Student: The target is a gamma-glutamylcyclotransferase family protein from an unclassified Rhizorhapis, and the starting design is a 63-residue minibinder.

Target sequence: MTDPDLLFVYGSLRRSSDHPMAATLASGADYVGTATTQGALYRIDWYPGLVRTDDPGSVVNGDLFHLHSPENLLPLLDDYEECTNRFPQPHEYRREVTMVRCNGMNLSAWAYYYNHPVTSDMTLIWHNV

Starting design: MSEEELIELALEVFHEYRRIKLEYRAKGYTMEEVIEMAAKNVVGDDEELRKKLIALLPIFKKI

In silico complex, binder last:
Amino acid sequence: MTDPDLLFVYGSLRRSSDHPMAATLASGADYVGTATTQGALYRIDWYPGLVRTDDPGSVVNGDLFHLHSPENLLPLLDDYEECTNRFPQPHEYRREVTMVRCNGMNLSAWAYYYNHPVTSDMTLIWHNV
Amino acid sequence: MSEEELIELALEVFHEYRRIKLEYRAKGYTMEEVIEMAAKNVVGDDEELRKKLIALLPIFKKI
């Protein structure tokens, strides 16, 4: 199966026009709509981290983008997220395929998952759950 | 210095923070202390510039 051409965002690219990657995303993708994915959202310092969870009722809200050329755009986003070879492992985030719910449909999309252990100083973000 | 140059420099501070935070947070430094260390590693002793860059860090949230 081919990799998805959709990207689920839950952080600053979701709502910030002044984000450094906002112009890159705007030129390389189309906004599809609001979406949800099963998971938990934690506050890591001042930024969020998406984590997989066994709780089927745990849902994270975000936005879905259709990528014009994933092969061109994803390497740029990966570099911003510091999950490329030039950054030391283990990377704080890792790009994974996940299922999202958007416009009444279940779709496969890329998302950036927090890739370090969740610690007690991280707080759960419970918005819209 | 242009706004674009400030944003690029602040991004360097963000990357530096993420590079060192695991080690220094384990040693008991606060997030704020490690941010200050990261900013100093990138731009040195210019306190006014460091303050500007640190104030920009919240724009570097995750995708």

How does the binder sit?

Tutor: Its first helix lays Phe14 and Tyr17 against the target's Trp46, while Arg18, Lys21 and Arg25 pair with acidic target side chains. Met31 and Leu57, from the other two helices, also meet that tryptophan. The binder's tail, Lys61 to Ile63, runs along the target loop from Tyr10 to Ser12. All structures and binding outcomes here are computed, not measured in a laboratory.

Student: The first variant changes histidine 15 to asparagine and phenylalanine 60 to isoleucine. His15 hydrogen-bonds to the target's Glu82 and rests on its Phe87, while Phe60 lies against its Pro20. What happens?

Tutor: It underperforms the starting design in silico, and no reliable pose emerges. Both mutations remove a ring from the interface, but their effects cannot be separated.

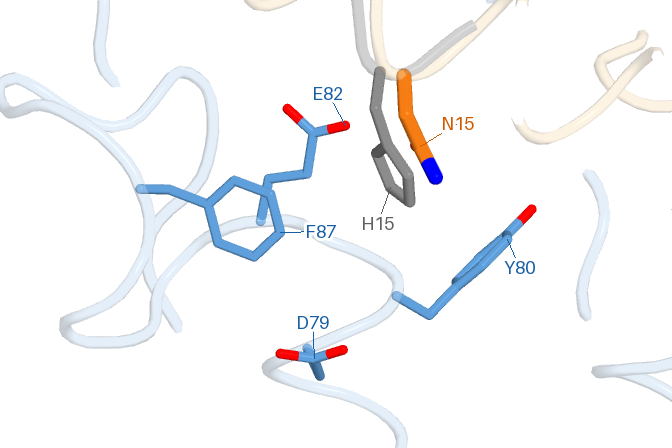
Histidine 15 to asparagine near target Tyr80, Glu82 and Phe87, with the old side chain gray, the new one orange and target residues blue. In every panel, a dashed line is a polar contact in that particular model; the text goes by what most predictions agree on, which may be fewer bonds.

Student: What about lysine 62 to arginine? The lysine lies against target Tyr47, Pro48 and Tyr93, forms a salt bridge with Glu81 and shares a backbone hydrogen bond with Ser12.

Tutor: Predicted affinity is about the same. Arginine keeps the packing and the salt bridge, and reaches target Tyr10 while losing the Ser12 bond. Either long, positive side chain seems to serve.

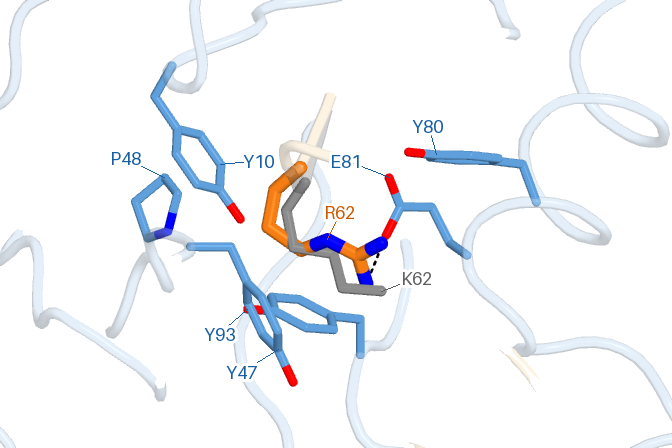
Lysine 62 to arginine among target Tyr10, Tyr47, Glu81 and Tyr93.

Student: Next come leucine 11 to tryptophan and isoleucine 63 to lysine. Leu11 touches target Tyr80. Ile63 nestles among target Val9, Leu13, Leu77, Tyr80 and Tyr112, its backbone bonded to Tyr10, Gly11 and Glu81.

Tutor: This variant is inferior by the score and cannot be placed with confidence. A long, charged side chain may fit that largely hydrophobic pocket poorly, though the bulky tryptophan could also be responsible.

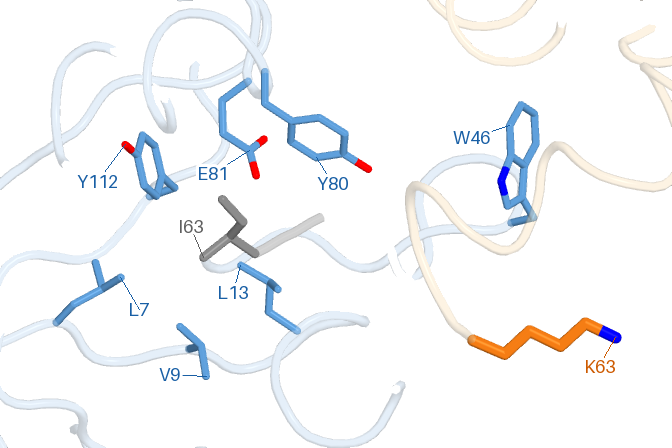
Isoleucine 63 to lysine, laid onto the earlier pose, near target Val9, Leu13 and Tyr112.

Student: And leucine 57 to methionine? The leucine meets target Trp46 through both side-chain packing and a backbone hydrogen bond.

Tutor: The variant is level with the starting design in silico. Methionine preserves both interactions, probably because it is flexible and similarly hydrophobic.

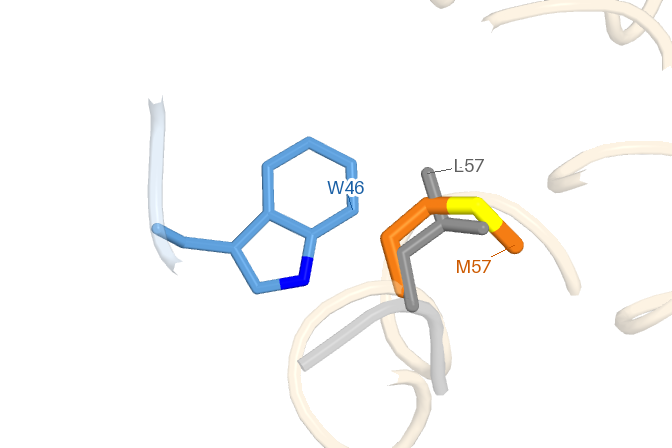
Leucine 57 to methionine beside target Trp46.

Student: Suppose we change arginine 25 to phenylalanine and leucine 57 to lysine. Arg25 forms salt bridges with target Asp45 and Asp121, and Leu57 sits on Trp46.

Tutor: Predicted affinity falls, with no dependable pose. One mutation takes a positive charge away from the acids and the other adds one at a hydrophobic contact, so either could be costly.

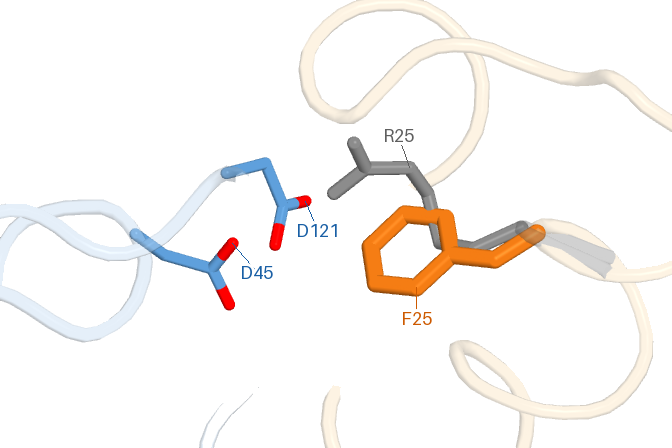
Arginine 25 to phenylalanine, laid onto the earlier pose, near target Asp45 and Asp121.

Student: How does isoleucine 63 to threonine fare, in the pocket lined by target Val9, Leu13 and Leu77?

Tutor: By the score, it makes little difference. Threonine gives up those hydrophobic neighbours, but hydrogen-bonds to target Tyr10, touches Tyr93 and adds a backbone bond to Ser12. The polar gains may offset the lost packing.

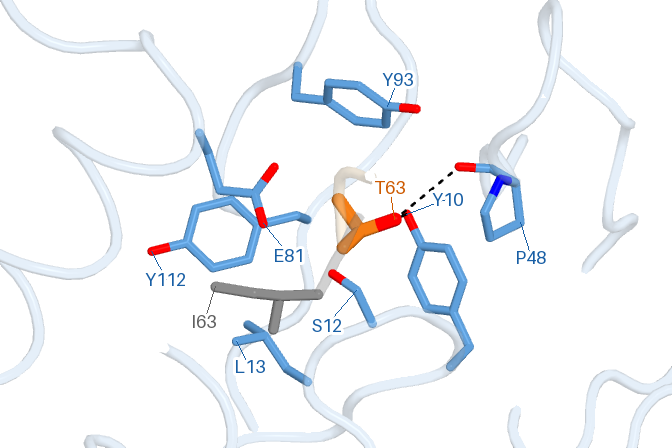
Isoleucine 63 to threonine near target Tyr10, Ser12 and Tyr93.

Student: Now take arginine 18 to histidine with lysine 61 to glutamate. Arg18 pairs with target Glu82 and Glu92, and the backbone of Lys61 bonds to target Ser12, His19 and Tyr80.

Tutor: Predicted affinity hardly moves. His18 replaces the salt bridges with hydrogen bonds to target Tyr47 and Glu92. Glu61 keeps the backbone bonds to His19 and Tyr80, which may explain why reversing the charge is tolerated in this pair.

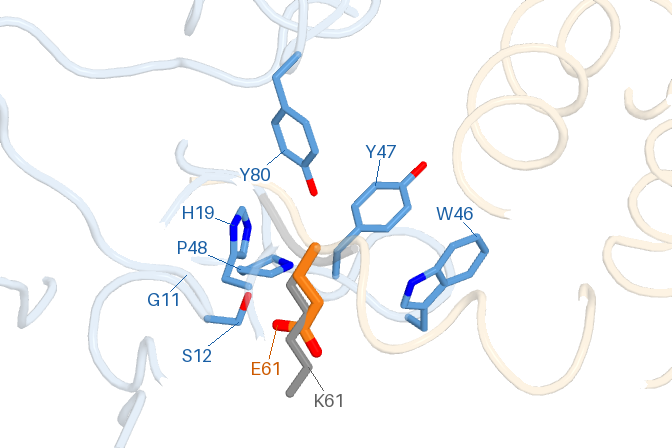
Lysine 61 to glutamate near target Ser12, His19, Tyr47 and Tyr80.

Student: What of lysine 21 to methionine? That lysine forms salt bridges with target Asp45 and Glu92 and a hydrogen bond with Tyr47.

Tutor: It underperforms in silico, and its position on the target becomes uncertain. Methionine has similar reach but no charge, which suggests that the lysine's amino group matters between these acids.

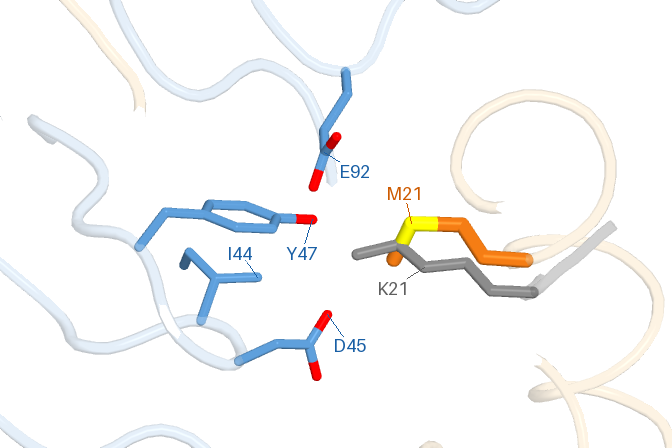
Lysine 21 to methionine near target Asp45, Tyr47 and Glu92.

Student: Then there is phenylalanine 14 to tyrosine, where the ring lies against target Trp46 and Tyr47.

Tutor: The two designs are comparable by the score. Tyrosine keeps that aromatic packing and also touches target Tyr80, so there seems to be room for a hydroxyl but no clear reward.

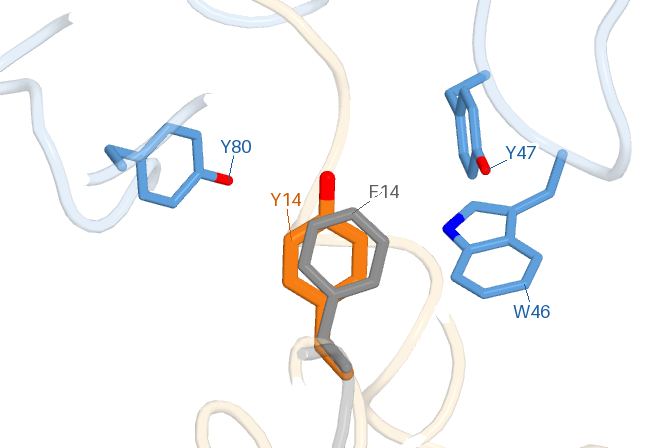
Phenylalanine 14 to tyrosine beside target Trp46, Tyr47 and Tyr80.

Student: What if we combine arginine 18 to tyrosine and lysine 21 to tyrosine? Between them, the old residues pair with target Asp45, Glu82 and Glu92.

Tutor: Predicted affinity is lower, and no convincing pose is found. Removing positive charge from this acidic patch is a plausible cause, consistent with methionine at 21, though the added bulk may contribute.

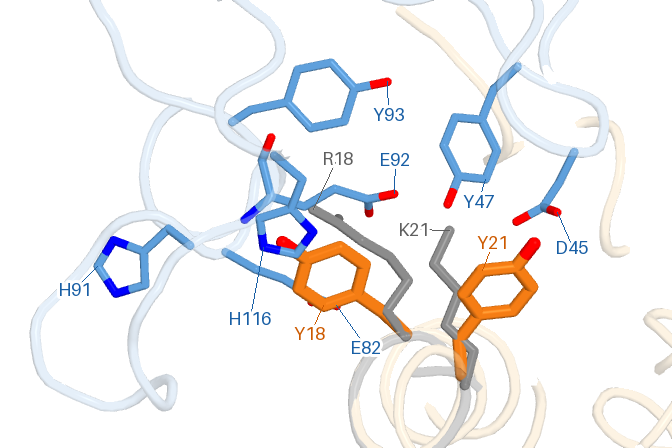
Arginine 18 to tyrosine and lysine 21 to tyrosine, laid onto the earlier pose, near target Asp45, Glu82 and Glu92.

Student: And leucine 57 to tyrosine, at the contact with target Trp46?

Tutor: That is inferior by the score, without a trustworthy pose. Since methionine is tolerated, a rigid ring with a polar tip may be too large or awkward here.

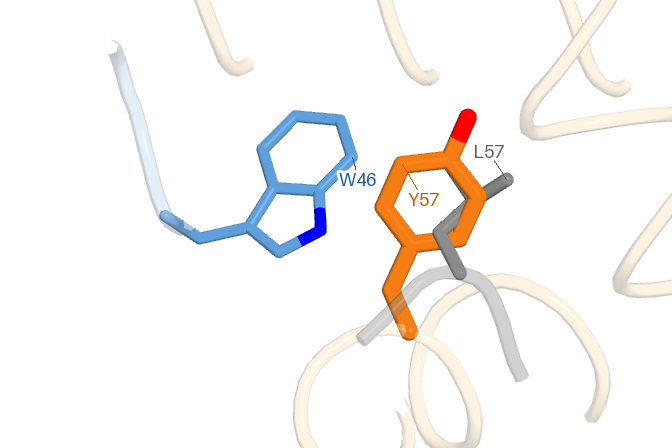
Leucine 57 to tyrosine beside target Trp46.

Student: How about isoleucine 63 to alanine? The isoleucine reaches target Val9, Leu13 and Leu77 while its backbone bonds to Tyr10, Gly11 and Glu81.

Tutor: This outperforms the starting design in silico and becomes the best design so far. Alanine rests on target Tyr10 and Tyr93 and keeps the backbone bonds to Gly11 and Glu81. The binder's Lys62 gains a salt bridge with target Glu82 and a bond to the Tyr80 backbone. A small residue may let the tail settle better, but threonine brings the same Lys62 contacts without a gain, so they cannot be the whole explanation.

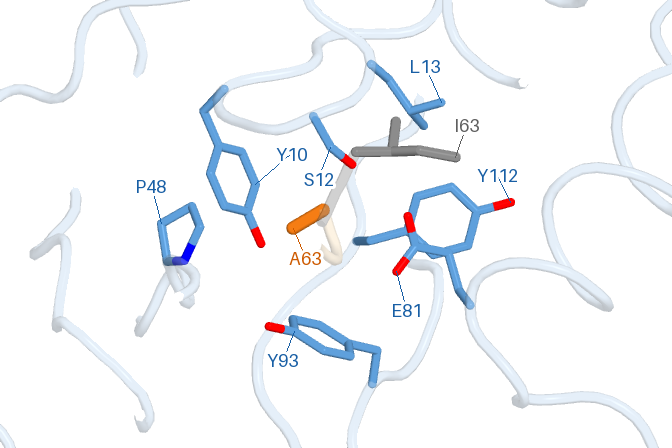
Isoleucine 63 to alanine near target Tyr10, Glu81 and Tyr93.

Student: With Ala63 in place, we have histidine 15 to asparagine and isoleucine 59 to leucine. His15 hydrogen-bonds to target Glu82, and Ile59 only grazes target His19.

Tutor: Predicted affinity is higher, making this the best design so far, and both mutations carry forward. Asn15 has no steady target contact, while the backbone of Leu59 bonds to target His19. That bond may help, but neither mutation is tested alone. Asn15 also appears in the first variant, so its setting seems to matter.

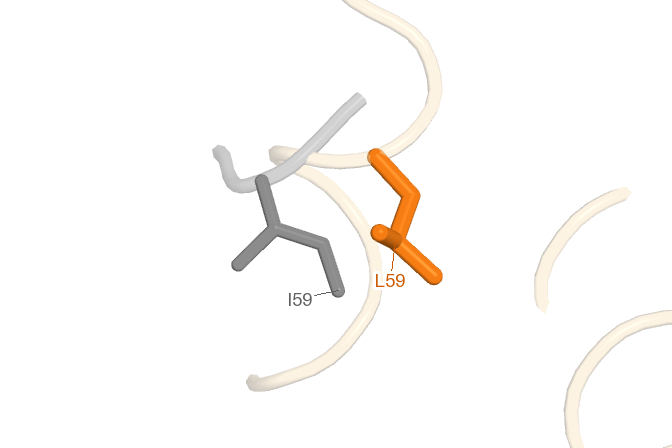
Close-up of isoleucine 59 to leucine, with no target residue near enough to be drawn.

Student: What does alanine 63 to isoleucine do now? The alanine touches target Tyr10 and Tyr93, with backbone bonds to Gly11 and Glu81.

Tutor: It is far inferior by the score to the best design so far, and has no reliable pose. The starting design accommodates isoleucine, so perhaps the tail has less room for it once positions 15 and 59 have changed.

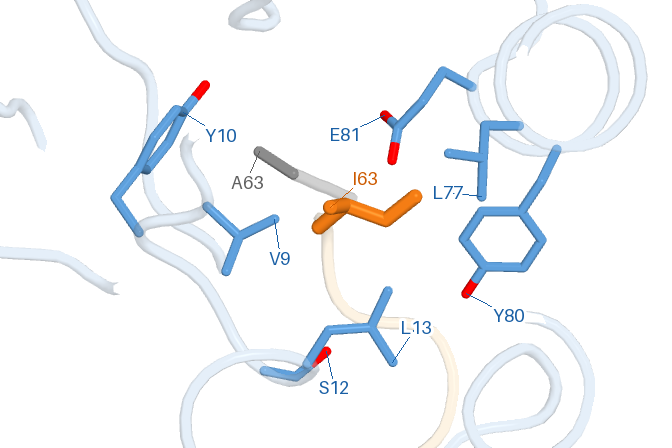
Alanine 63 to isoleucine near target Val9, Tyr10, Leu13 and Leu77.

Student: Consider methionine 31 to lysine with alanine 63 to serine. Met31 lies against target Asp45, and Ala63 against Tyr10 and Tyr93.

Tutor: Predicted affinity drops sharply, and the binder cannot be placed reliably. Lysine might seem suited to a nearby aspartate, but it could disturb packing around the second helix. The more polar serine is also a suspect.

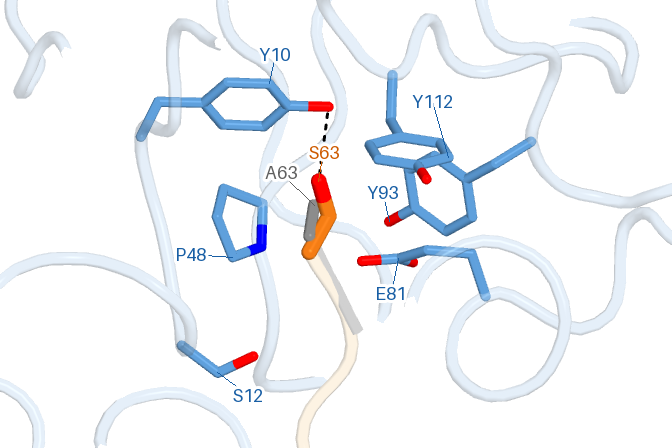
Alanine 63 to serine near target Tyr10, Ser12 and Tyr93.

Student: And alanine 63 to leucine, at that same spot by target Tyr10 and Tyr93?

Tutor: It underperforms by a wide margin in silico, again without a credible pose. Together with isoleucine, this suggests that a large side chain crowds the tail in this design.

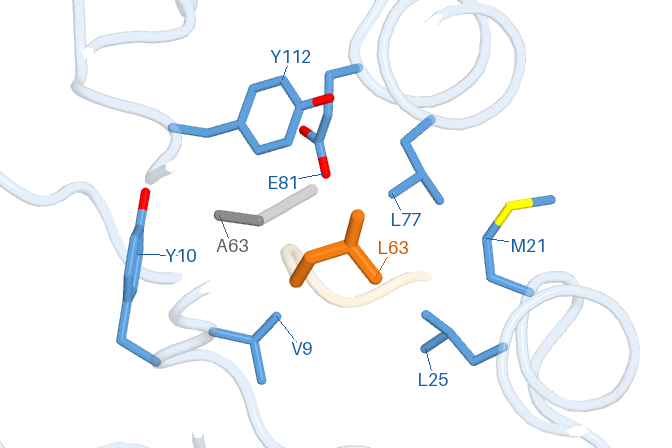
Alanine 63 to leucine near target Val9, Tyr10, Leu77 and Tyr112.

Student: Another pairing is methionine 31 to alanine with alanine 63 to serine, altering the contacts with target Asp45 and with Tyr10 and Tyr93.

Tutor: Predicted affinity is much lower. Ala31 only brushes target Asp45 and Asp121. Ser63 adds hydrogen bonds to target Tyr10 and Ser12, but binder Arg18 loses its salt bridge with Glu92 and Leu59 its bond to His19. Extra hydrogen bonds do not guarantee a gain. Both serine variants also replace Met31, so the cause remains open.

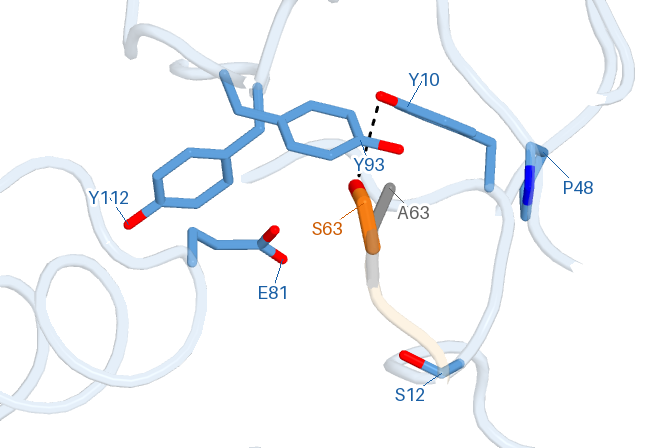
Alanine 63 to serine near target Tyr10, Ser12, Glu81 and Tyr93.

Student: What about leucine 22 to proline and lysine 61 to alanine? Leu22, in the first helix, has no steady target contact. Lys61 lies against target Ser12 and His19, with a backbone bond to Tyr80.

Tutor: This variant is far superior by the score and becomes the best design so far, with both mutations kept. Pro22 makes no steady contact either. Ala61 keeps only the Tyr80 bond, and binder Ala63 now also touches target Pro48. Trimming the lysine may ease the tail's fit, or proline, which tends to bend helices, may reshape the binder. The contacts do not explain so large a gain.

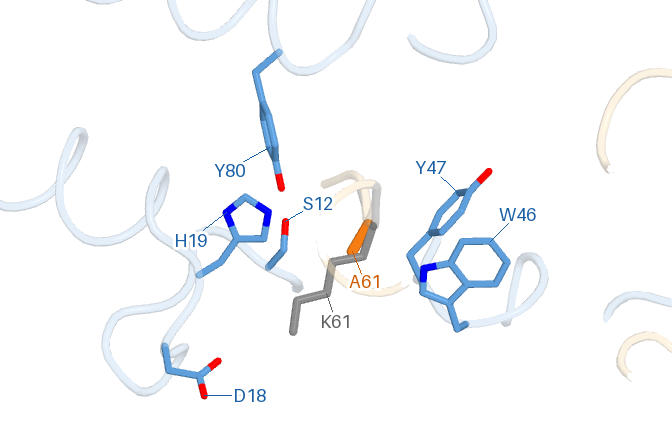
Lysine 61 to alanine near target Ser12, His19 and Tyr80.

Student: From there, take leucine 57 to phenylalanine and alanine 61 to glutamate. Leu57 packs against and bonds to target Trp46, and the Ala61 backbone bonds to Tyr80.

Tutor: Predicted affinity is lower than for the best design so far. Phe57 still touches target Trp46 but loses the backbone bond. Glu61 keeps its bond and adds packing against target Ser12, His19 and Tyr47. The ring is a suspect, given tyrosine's result at 57, but glutamate may share the blame.

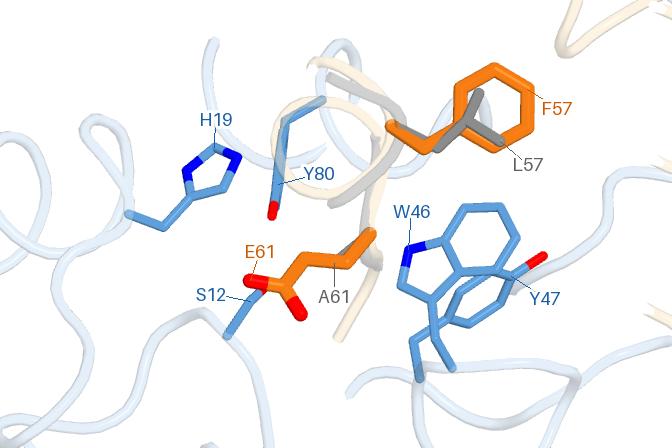
Leucine 57 to phenylalanine and alanine 61 to glutamate near target Trp46, Ser12, His19 and Tyr80.

Student: Which design comes out best overall?

Tutor: The one carrying Asn15, Pro22, Leu59, Ala61 and Ala63. Its predicted affinity is far higher than the starting design's, and its interface is modelled with confidence.

Final design: MSEEELIELALEVFNEYRRIKPEYRAKGYTMEEVIEMAAKNVVGDDEELRKKLIALLPLFAKA

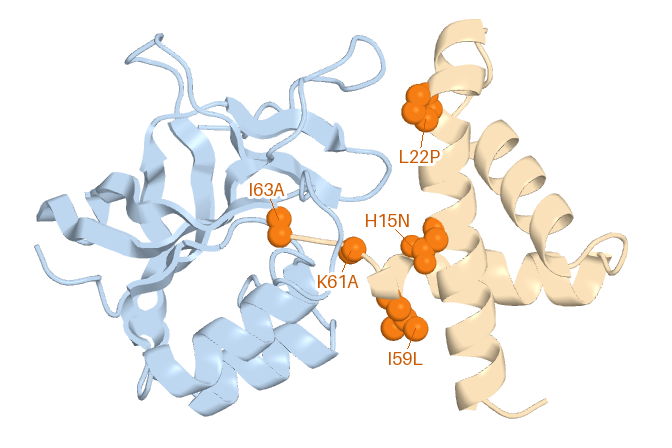
The whole final complex, with the target pale blue, the binder pale orange and side chains that differ from the start as orange spheres.

Student: So what does this target want from a binder?

Tutor: The predictions favor aromatic and hydrophobic cover for target Trp46, supplied by the binder's Phe14, Tyr17, Ile35 and Leu57. Tyrosine also serves at 14 and methionine at 57. They favor positive side chains facing the target's acids: Lys21 at Asp45, Arg25 at Asp121 and Arg18 at Glu82 and Glu92, although histidine at 18 is tolerated in one pairing.

In the tail, they favor backbone hydrogen bonds from binder positions 59, 61 and 63 to target His19, Tyr80, Gly11 and Glu81. Position 62 suits a long, positive side chain and 63 suits alanine, while alanine at 61 has support only alongside Pro22.

They argue against removing the charge at 21, placing a ring at 57 or putting bulk at 63 in the improved design. Met31 is safest kept, though it is only ever replaced together with Ala63.